# Reading a minibinder interface through its side chains

The target was a lipoyl-binding domain-containing protein from Bacillales, possibly a single domain of it, and the starting design was a helical minibinder of 63 residues.

Target sequence: MSVPANLKYTRDHFWVRQEGDRAVIGLTESGLEKLGMILYIELPEREAIVKQNEFIGSLETVDNEHDLHSPLSGKITAVNILLERAAQLLNESPYDKGWLFAVQWSQASELEQLWDANSYQVENE

Starting binder sequence: MTLRELVRELVAIRKEVKDDGADVREALEARREKLDEAMRDHPEEATSLLGLLAAILEEDARQ

Co-folded model of the target and the binder:
């Protein structure tokens, strides 16, 4: 399973691509492998203000429903609406087409908590 | 019918077939009106989800 070197990661299997004062958020290939095929996803609304660890949506598989909690505090500036019609893009293209949302982050200290690829890979093994 | 409601019905079908030994055709027929509505409201998405269900059921049968 790939763990792209240019991203940051969380314990909860988010990947984070920092783009200046905003970050694009998705789920890792490893995290999705543990969840299985995603049949439906509920995403946050654009312009919502969220806090780190706040409930923002959910995933549904054939076995379980899984809550999503935001990895970062800030404002949701973009949402991948294609996933609402084709949630399996998460499994098919986790680091490209399967991005979830973008957040204009508000707490720099939260970015400092993120893991680099090596740390995520070691903890995920 | 929303896509989320359709997903919930498909999850129920999978559980009935896998856990209770239900016949797939009978489980689908029991939901015929809902499935017809979903196909009218979300034809591409419902077709895709039914395809995913079929693949999941096939994988379940191999195990």
């Amino acid at each position: 399973m790939s763990v792209p070197a240019n991203l940051k990661y969380t314990r909860d299997h988010f990947w984070v691509r920092q783009e200046g004062d905003r970050a694009v958020i998705g789920l890792t290939e490893s995290g999705l492998e543990k969840l299985g095929m995603i049949l439906y996803i509920e995403l946050p609304e654009r312009e919502a203000i969220v806090k780190q660890n706040e409930f923002i949506g959910s995933l549904e598989t054939v076995d379980n429903e899984h809550d999503l909690h935001s990895p970062l505090s800030g404002k949701i500036t973009a949402v991948n609406i294609l996933l609402e019609r084709a949630a399996q893009l998460l499994n098919e293209s986790p680091y490209d087409k399967g991005w979830l949302f973008a957040v204009q982050w508000s707490q720099a200290s939260e970015l400092e908590q993120l893991w680099d690829a090596n740390s995520y890979q070691v903890e995920n093994e | 019918m929303t896509l989320r409601e359709l997903v919930r019905e498909l999850v129920a079908i999978r559980k009935e077939v896998k856990d209770d030994g239900a016949d797939v055709r009978e489980a689908l027929e029991a939901r015929r009106e809902k499935l017809d509505e979903a196909m009218r409201d979300h034809p591409e998405e419902a077709t895709s989800l039914l395809g995913l269900l079929a693949a999941i059921l096939e994988e379940d049968a191999r195990q």

Every structure and binding outcome described here was computed, not measured.

The binder met the target with its first and third helices. On helix 1, Arg4, Arg8 and Arg14 paired with acidic target side chains, Val7 rested against the target's strand residues Leu39, Tyr40 and Glu60, and Val11 touched Val62 in a target loop. On helix 3, Leu49, Leu52 and Ile56 covered the target's Met37, Leu39 and Val62, while Glu45 and Ser48 reached the target's helical residues Arg85 and Gln88.

Each variant was made from, and compared with, the best design so far, called the reference. All changes were in the binder.

## 1. Lys15Tyr

Lys15Tyr, on helix 1, was predicted to be damaging. The lysine had only grazed target Val62, whereas the tyrosine hydrogen-bonded to the backbone of target Asp63. Binder Arg4 meanwhile lost its hydrogen bond to target Ser58, so accommodating the ring may have cost some fit elsewhere.

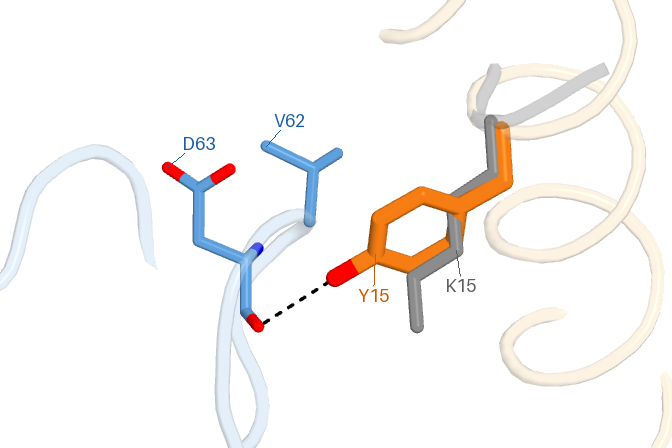
Lys15Tyr beside target Val62 and Asp63, with the old side chain in gray, the new one in orange and target residues in blue. The close-ups each come from a single predicted structure, whose polar contacts are dashed; the text counts only contacts that most of the models share.

## 2. Glu45Asp

On helix 3, Glu45Asp was predicted to be severely damaging. The glutamate had lain against target Arg85 and formed a salt bridge with it, but the variant could not be placed reliably on the target. Aspartate keeps the charge and is one carbon shorter, which suggests that reach mattered.

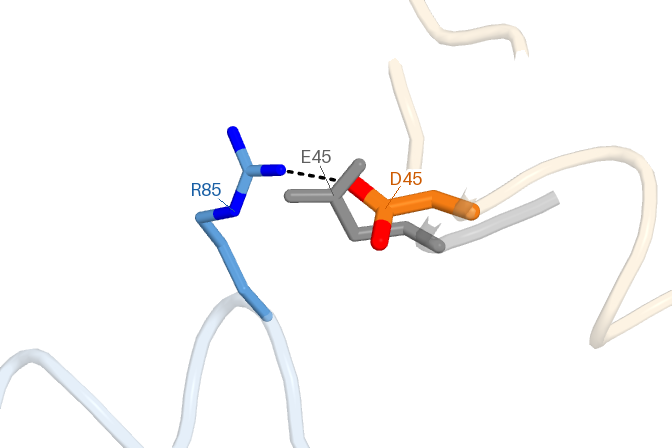
Glu45Asp next to target Arg85.

## 3. Val11Phe

The prediction for Val11Phe, on helix 1, was also strongly damaging. Valine had nestled against target Val62, and phenylalanine left no trustworthy binding arrangement. The rigid ring was probably too bulky for the space beside this loop.

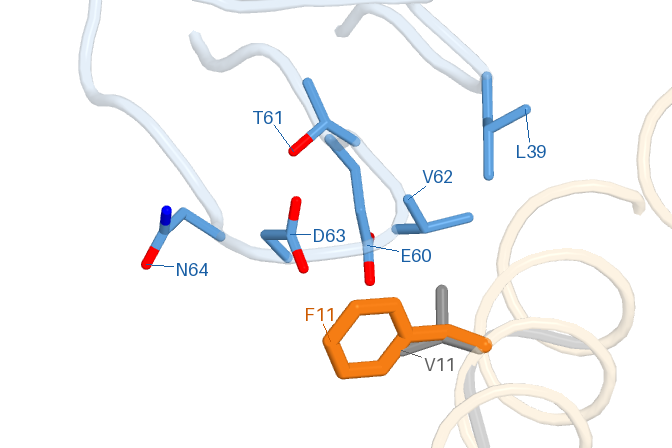
Val11Phe laid onto the earlier design's pose, among target Leu39 and Glu60 through Asn64.

## 4. Arg14His

Arg14His, on helix 1, was predicted to be advantageous and entered the reference. Histidine kept the contact with target Val62 but gave up the salt bridge to target Asp63, while binder Ile56 gained contact with target Met37. An exposed salt bridge can be worth little, and the more compact side chain may have let the helices settle better.

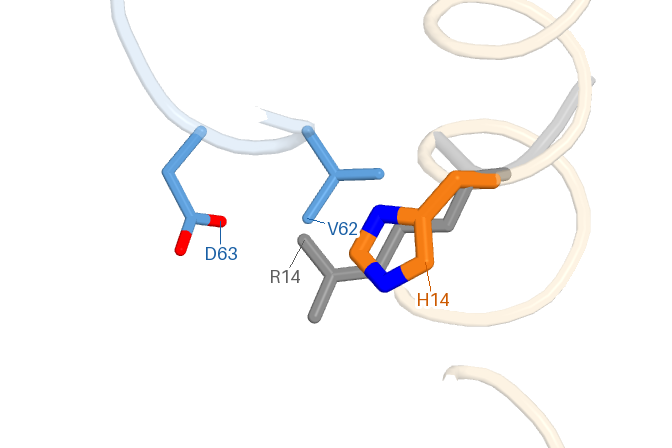
Arg14His beside target Val62 and Asp63.

## 5. Leu6Phe and Val11Ile

Together, Leu6Phe and Val11Ile on helix 1 were predicted to be advantageous, and both were carried forward. Position 6 had no lasting target contact before or after. Isoleucine at 11 reached target Thr61 as well as Val62, although binder Val7 lost touch with target Glu60. An extra methyl group plausibly filled space that could not hold a ring, but neither change was tested alone.

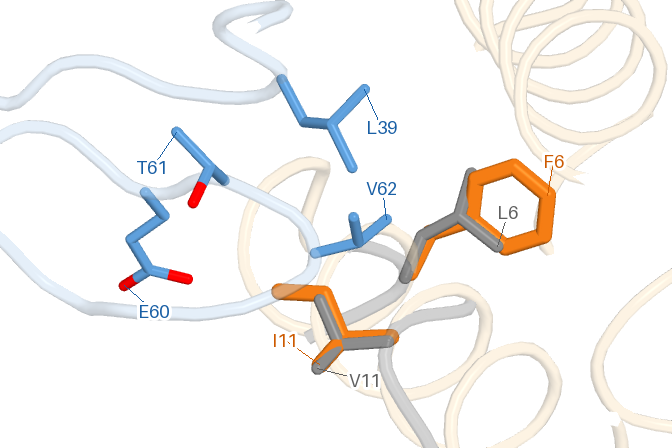
Val11Ile and Leu6Phe with target Leu39, Glu60, Thr61 and Val62.

## 6. Ser48Val

Ser48Val, on helix 3, joined the reference after it was predicted to be advantageous. Serine had hydrogen-bonded to target Gln88, which valine hardly brushed, and a salt bridge appeared between binder Lys18 and target Asp63. The local contacts did not explain the gain, though the hydrogen bond was evidently dispensable.

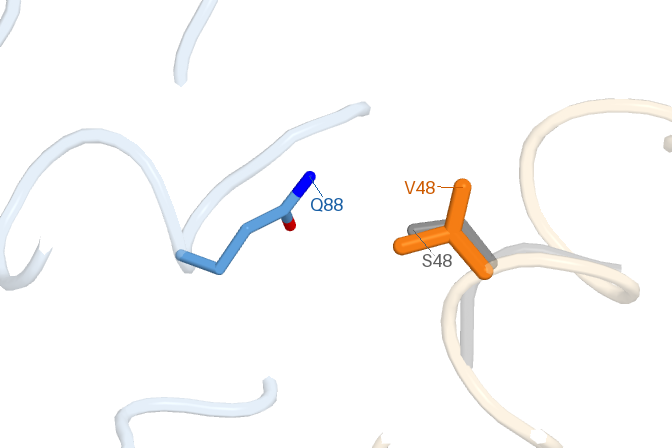
Ser48Val next to target Gln88.

## 7. Gly51Asn

Gly51Asn was predicted to be tolerated, with essentially no effect, so the reference kept its glycine. Neither residue at this helix 3 position held a persistent contact with the target, which probably explains the indifference.

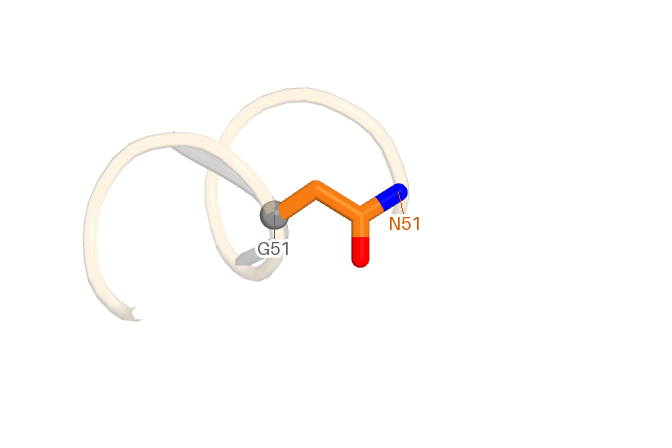
Gly51Asn, with no target residue near enough to draw.

## 8. Leu52Glu

The neighboring change, Leu52Glu, was predicted to be damaging. Leucine had spanned target Met37, Leu39 and Gln88. Glutamate retained only Met37, and binder Ile56 lost its own contact with that methionine. A carboxylate is costly to remove from water and likely made a poor cover for this largely nonpolar patch.

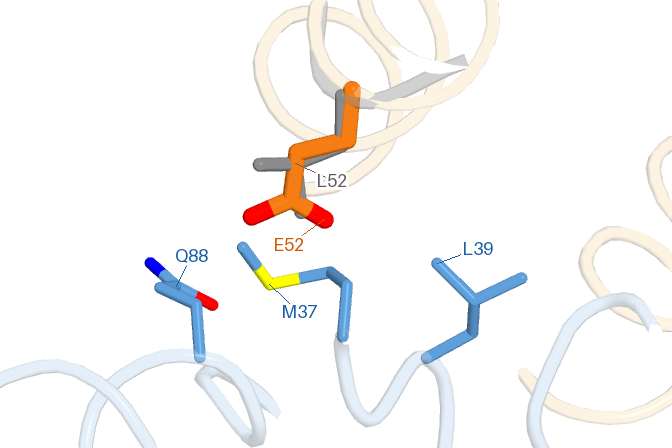
Leu52Glu with target Met37, Leu39 and Gln88.

## 9. Glu45Ile

Glu45Ile, on helix 3, was predicted to be heavily damaging. In this reference the glutamate leaned on target Arg85 without a steady salt bridge, and isoleucine did the same, so the contacts left the drop unexplained. Taken with the aspartate variant, it hinted that the position needed both glutamate's length and its charge.

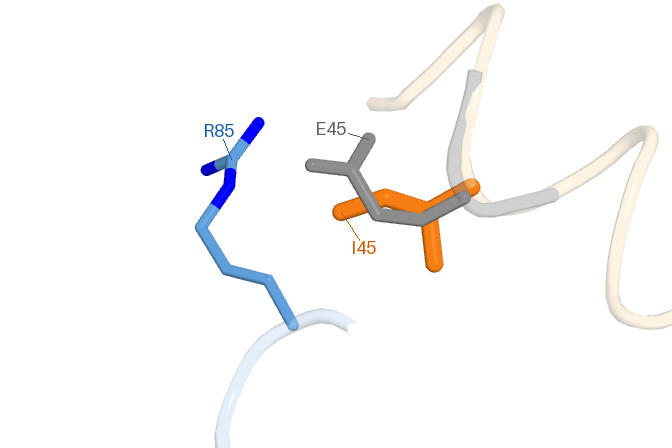
Glu45Ile beside target Arg85.

## 10. Arg8Gln

Back on helix 1, Arg8Gln was predicted to be tolerated but brought no clear gain, and it was not kept. Arginine had packed against target Glu60 and formed a salt bridge with it, where glutamine offered a hydrogen bond. Binder Glu45 regained its salt bridge to target Arg85, while binder Lys18 lost its link to target Asp63. A neutral polar partner for Glu60 seemed sufficient here.

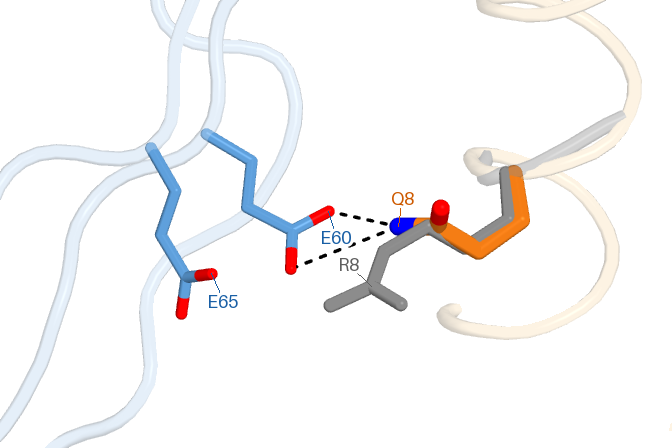
Arg8Gln with target Glu60 and Glu65.

## 11. Val7Ile and Ile11Arg

Combining Val7Ile with Ile11Arg on helix 1 was predicted to be severely damaging. Position 7 still touched target Leu39 and Tyr40. Arg11 stayed against target Val62, hydrogen-bonded to the backbone of Thr61 and Val62, and formed a salt bridge with Glu60.

However, binder Arg8 lost its hold on Glu60, and binder Leu3 lost a contact it had made with target Arg85. The arginines may have competed for one carboxylate, although this variant alone could not apportion the blame.

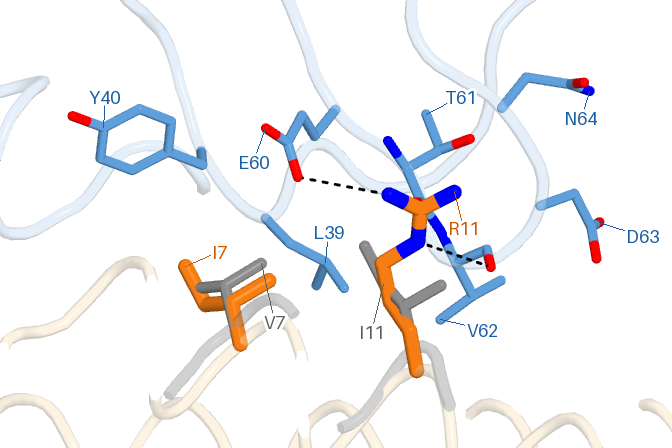
Ile11Arg and Val7Ile among target Leu39, Tyr40 and Glu60 through Asn64.

## 12. Arg4Glu

Arg4Glu, a charge reversal near the start of helix 1, was predicted to be highly damaging. Arginine had rested on target Tyr40 while forming salt bridges with Glu42, Glu60 and Glu65. With glutamate, no dependable model of the complex emerged. Repulsion from that acidic cluster, on top of the lost bridges, was the likely cause.

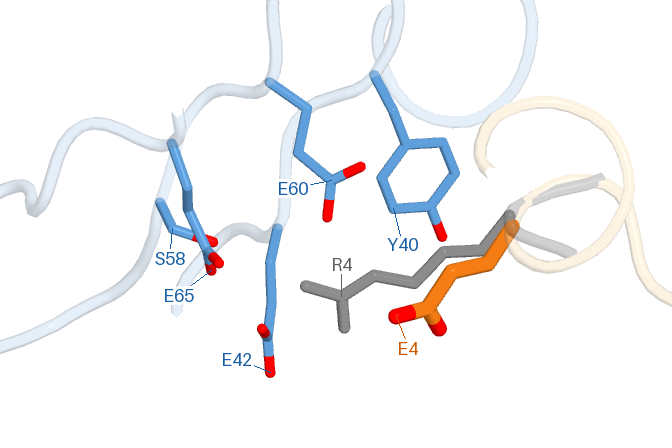
Arg4Glu laid onto the earlier design's pose, with target Tyr40, Glu42, Ser58, Glu60 and Glu65.

## 13. Val7Tyr

One helical turn along, Val7Tyr was predicted to be very damaging. Valine had fitted against target Leu39 and Tyr40, and with tyrosine the binder's placement became uncertain. The helix probably ran too close to the target strand to admit an aromatic ring.

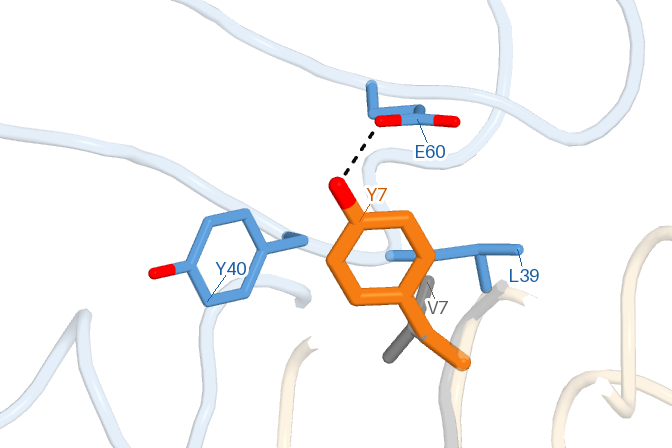
Val7Tyr beside target Leu39, Tyr40 and Glu60.

## 14. Val7Ile

On its own, Val7Ile was predicted to be damaging. Isoleucine preserved the contacts with target Leu39 and Tyr40, but binder Leu49 came away from Leu39, and binder Lys18 lost its bridge to target Asp63. Even one added methyl group may have crowded this spot. The larger drop in variant 11 suggested that Ile11Arg had added harm of its own.

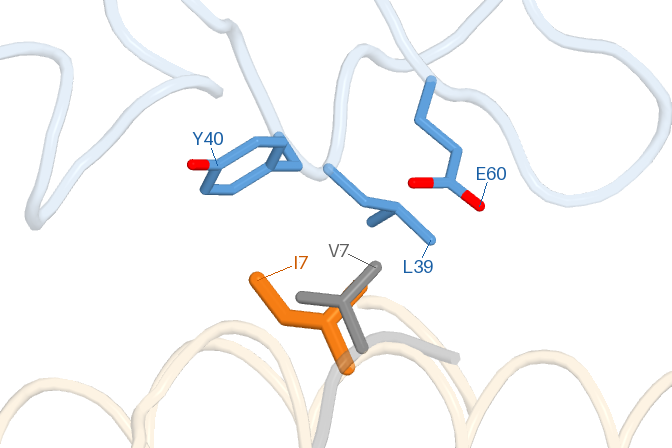
Val7Ile beside target Leu39, Tyr40 and Glu60.

## 15. His14Pro

A strongly damaging effect was predicted for His14Pro. Proline still touched target Val62, and binder Val48 closed in on target Gln88. Yet binder Ile11, Lys18 and Ile56 lost their contacts with target Thr61, Asp63 and Met37, respectively. Proline lacks the backbone NH that a helix uses for hydrogen bonding, so it may have distorted helix 1.

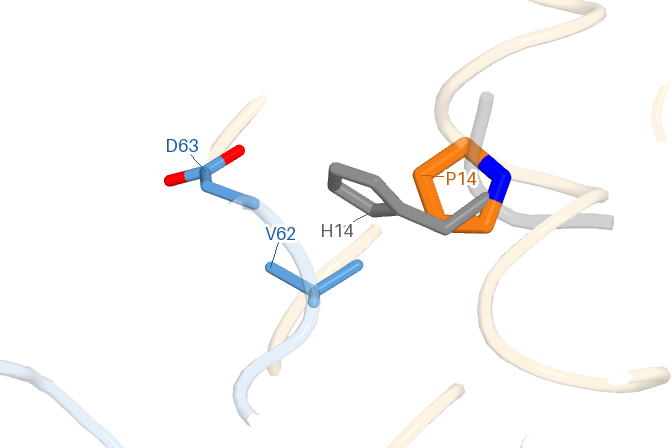
His14Pro with target Val62 and Asp63.

## 16. Leu3Tyr and Arg8Gly

The helix 1 pair Leu3Tyr and Arg8Gly was predicted to be damaging. Tyrosine kept leucine's contact with target Arg85, hydrogen-bonded to its backbone and reached target Tyr40, while glycine abandoned target Glu60. Binder Glu45 regained its bridge to Arg85, but binder Arg4, Ile11 and Leu49 parted from target Glu65, Thr61 and Leu39, respectively. Glycine may have loosened the helix, though the two effects could not be separated.

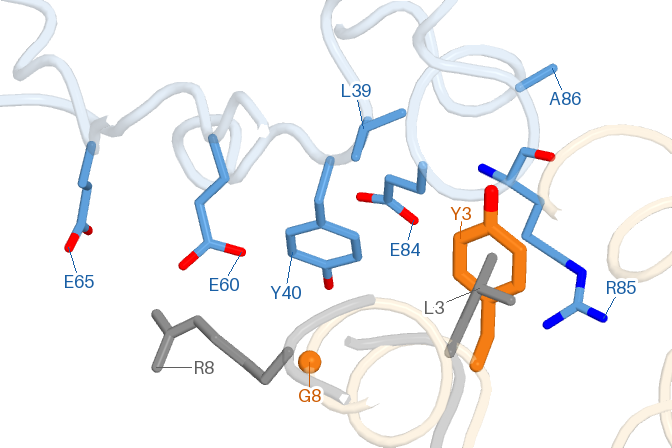
Leu3Tyr and Arg8Gly amid target residues including Tyr40, Glu60, Glu65 and Arg85.

## 17. Ile11Val and Val48Ser

Restoring two starting residues with Ile11Val and Val48Ser was predicted to be damaging. Valine kept target Val62 but lost Thr61, and serine recovered its hydrogen bond to target Gln88. At target Arg85, binder Glu45 regained its bridge and binder Leu3 lost contact. At target Glu60, binder Arg4 lost its bridge and binder Arg8 its packing. The result agreed with the earlier gains without showing which reversal cost more.

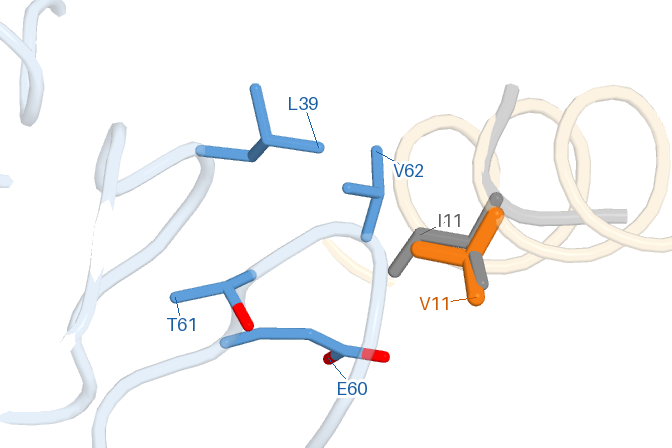
Ile11Val with target Leu39, Glu60, Thr61 and Val62.

## The final design

The best design was variant 6, carrying Leu6Phe, Val11Ile, Arg14His and Ser48Val. It was predicted to be far better than the starting design, and its interface was modelled with confidence.

Final binder sequence: MTLREFVRELIAIHKEVKDDGADVREALEARREKLDEAMRDHPEEATVLLGLLAAILEEDARQ

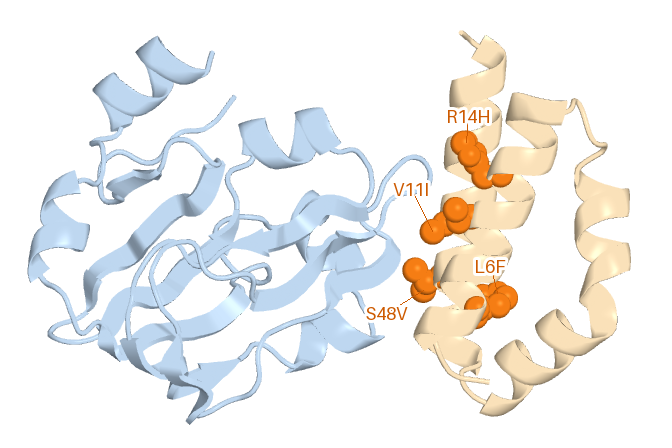
The whole final complex, with the target in pale blue, the binder in pale orange and side chains that differ from the start as orange spheres.

## What this target wants from a binder

The predictions favored an arginine at binder position 4, lying on target Tyr40 and facing the acidic cluster of Glu42, Glu60 and Glu65. Binder position 8 was more forgiving, accepting arginine or glutamine as a partner for target Glu60.

Beside these, they favored closely sized side chains on helix 1: valine at 7 against target Leu39 and Tyr40, isoleucine at 11 (tested only alongside other changes) against target Thr61 and Val62, and histidine at 14 against Val62. On helix 3, the preferred design used nonpolar Leu49, Leu52 and Ile56 to cover target Met37, Leu39 and Val62, kept glutamate at 45 beside target Arg85, and had valine in place of serine at 48.

The predictions argued against acids at binder positions 4 and 52, anything larger than valine at 7, phenylalanine and probably arginine at 11, proline at 14, tyrosine at 15, and a shorter or nonpolar residue at 45. Extra hydrogen bonds and salt bridges were no guarantee of improvement, and along the target's loop a snug fit appeared to matter more.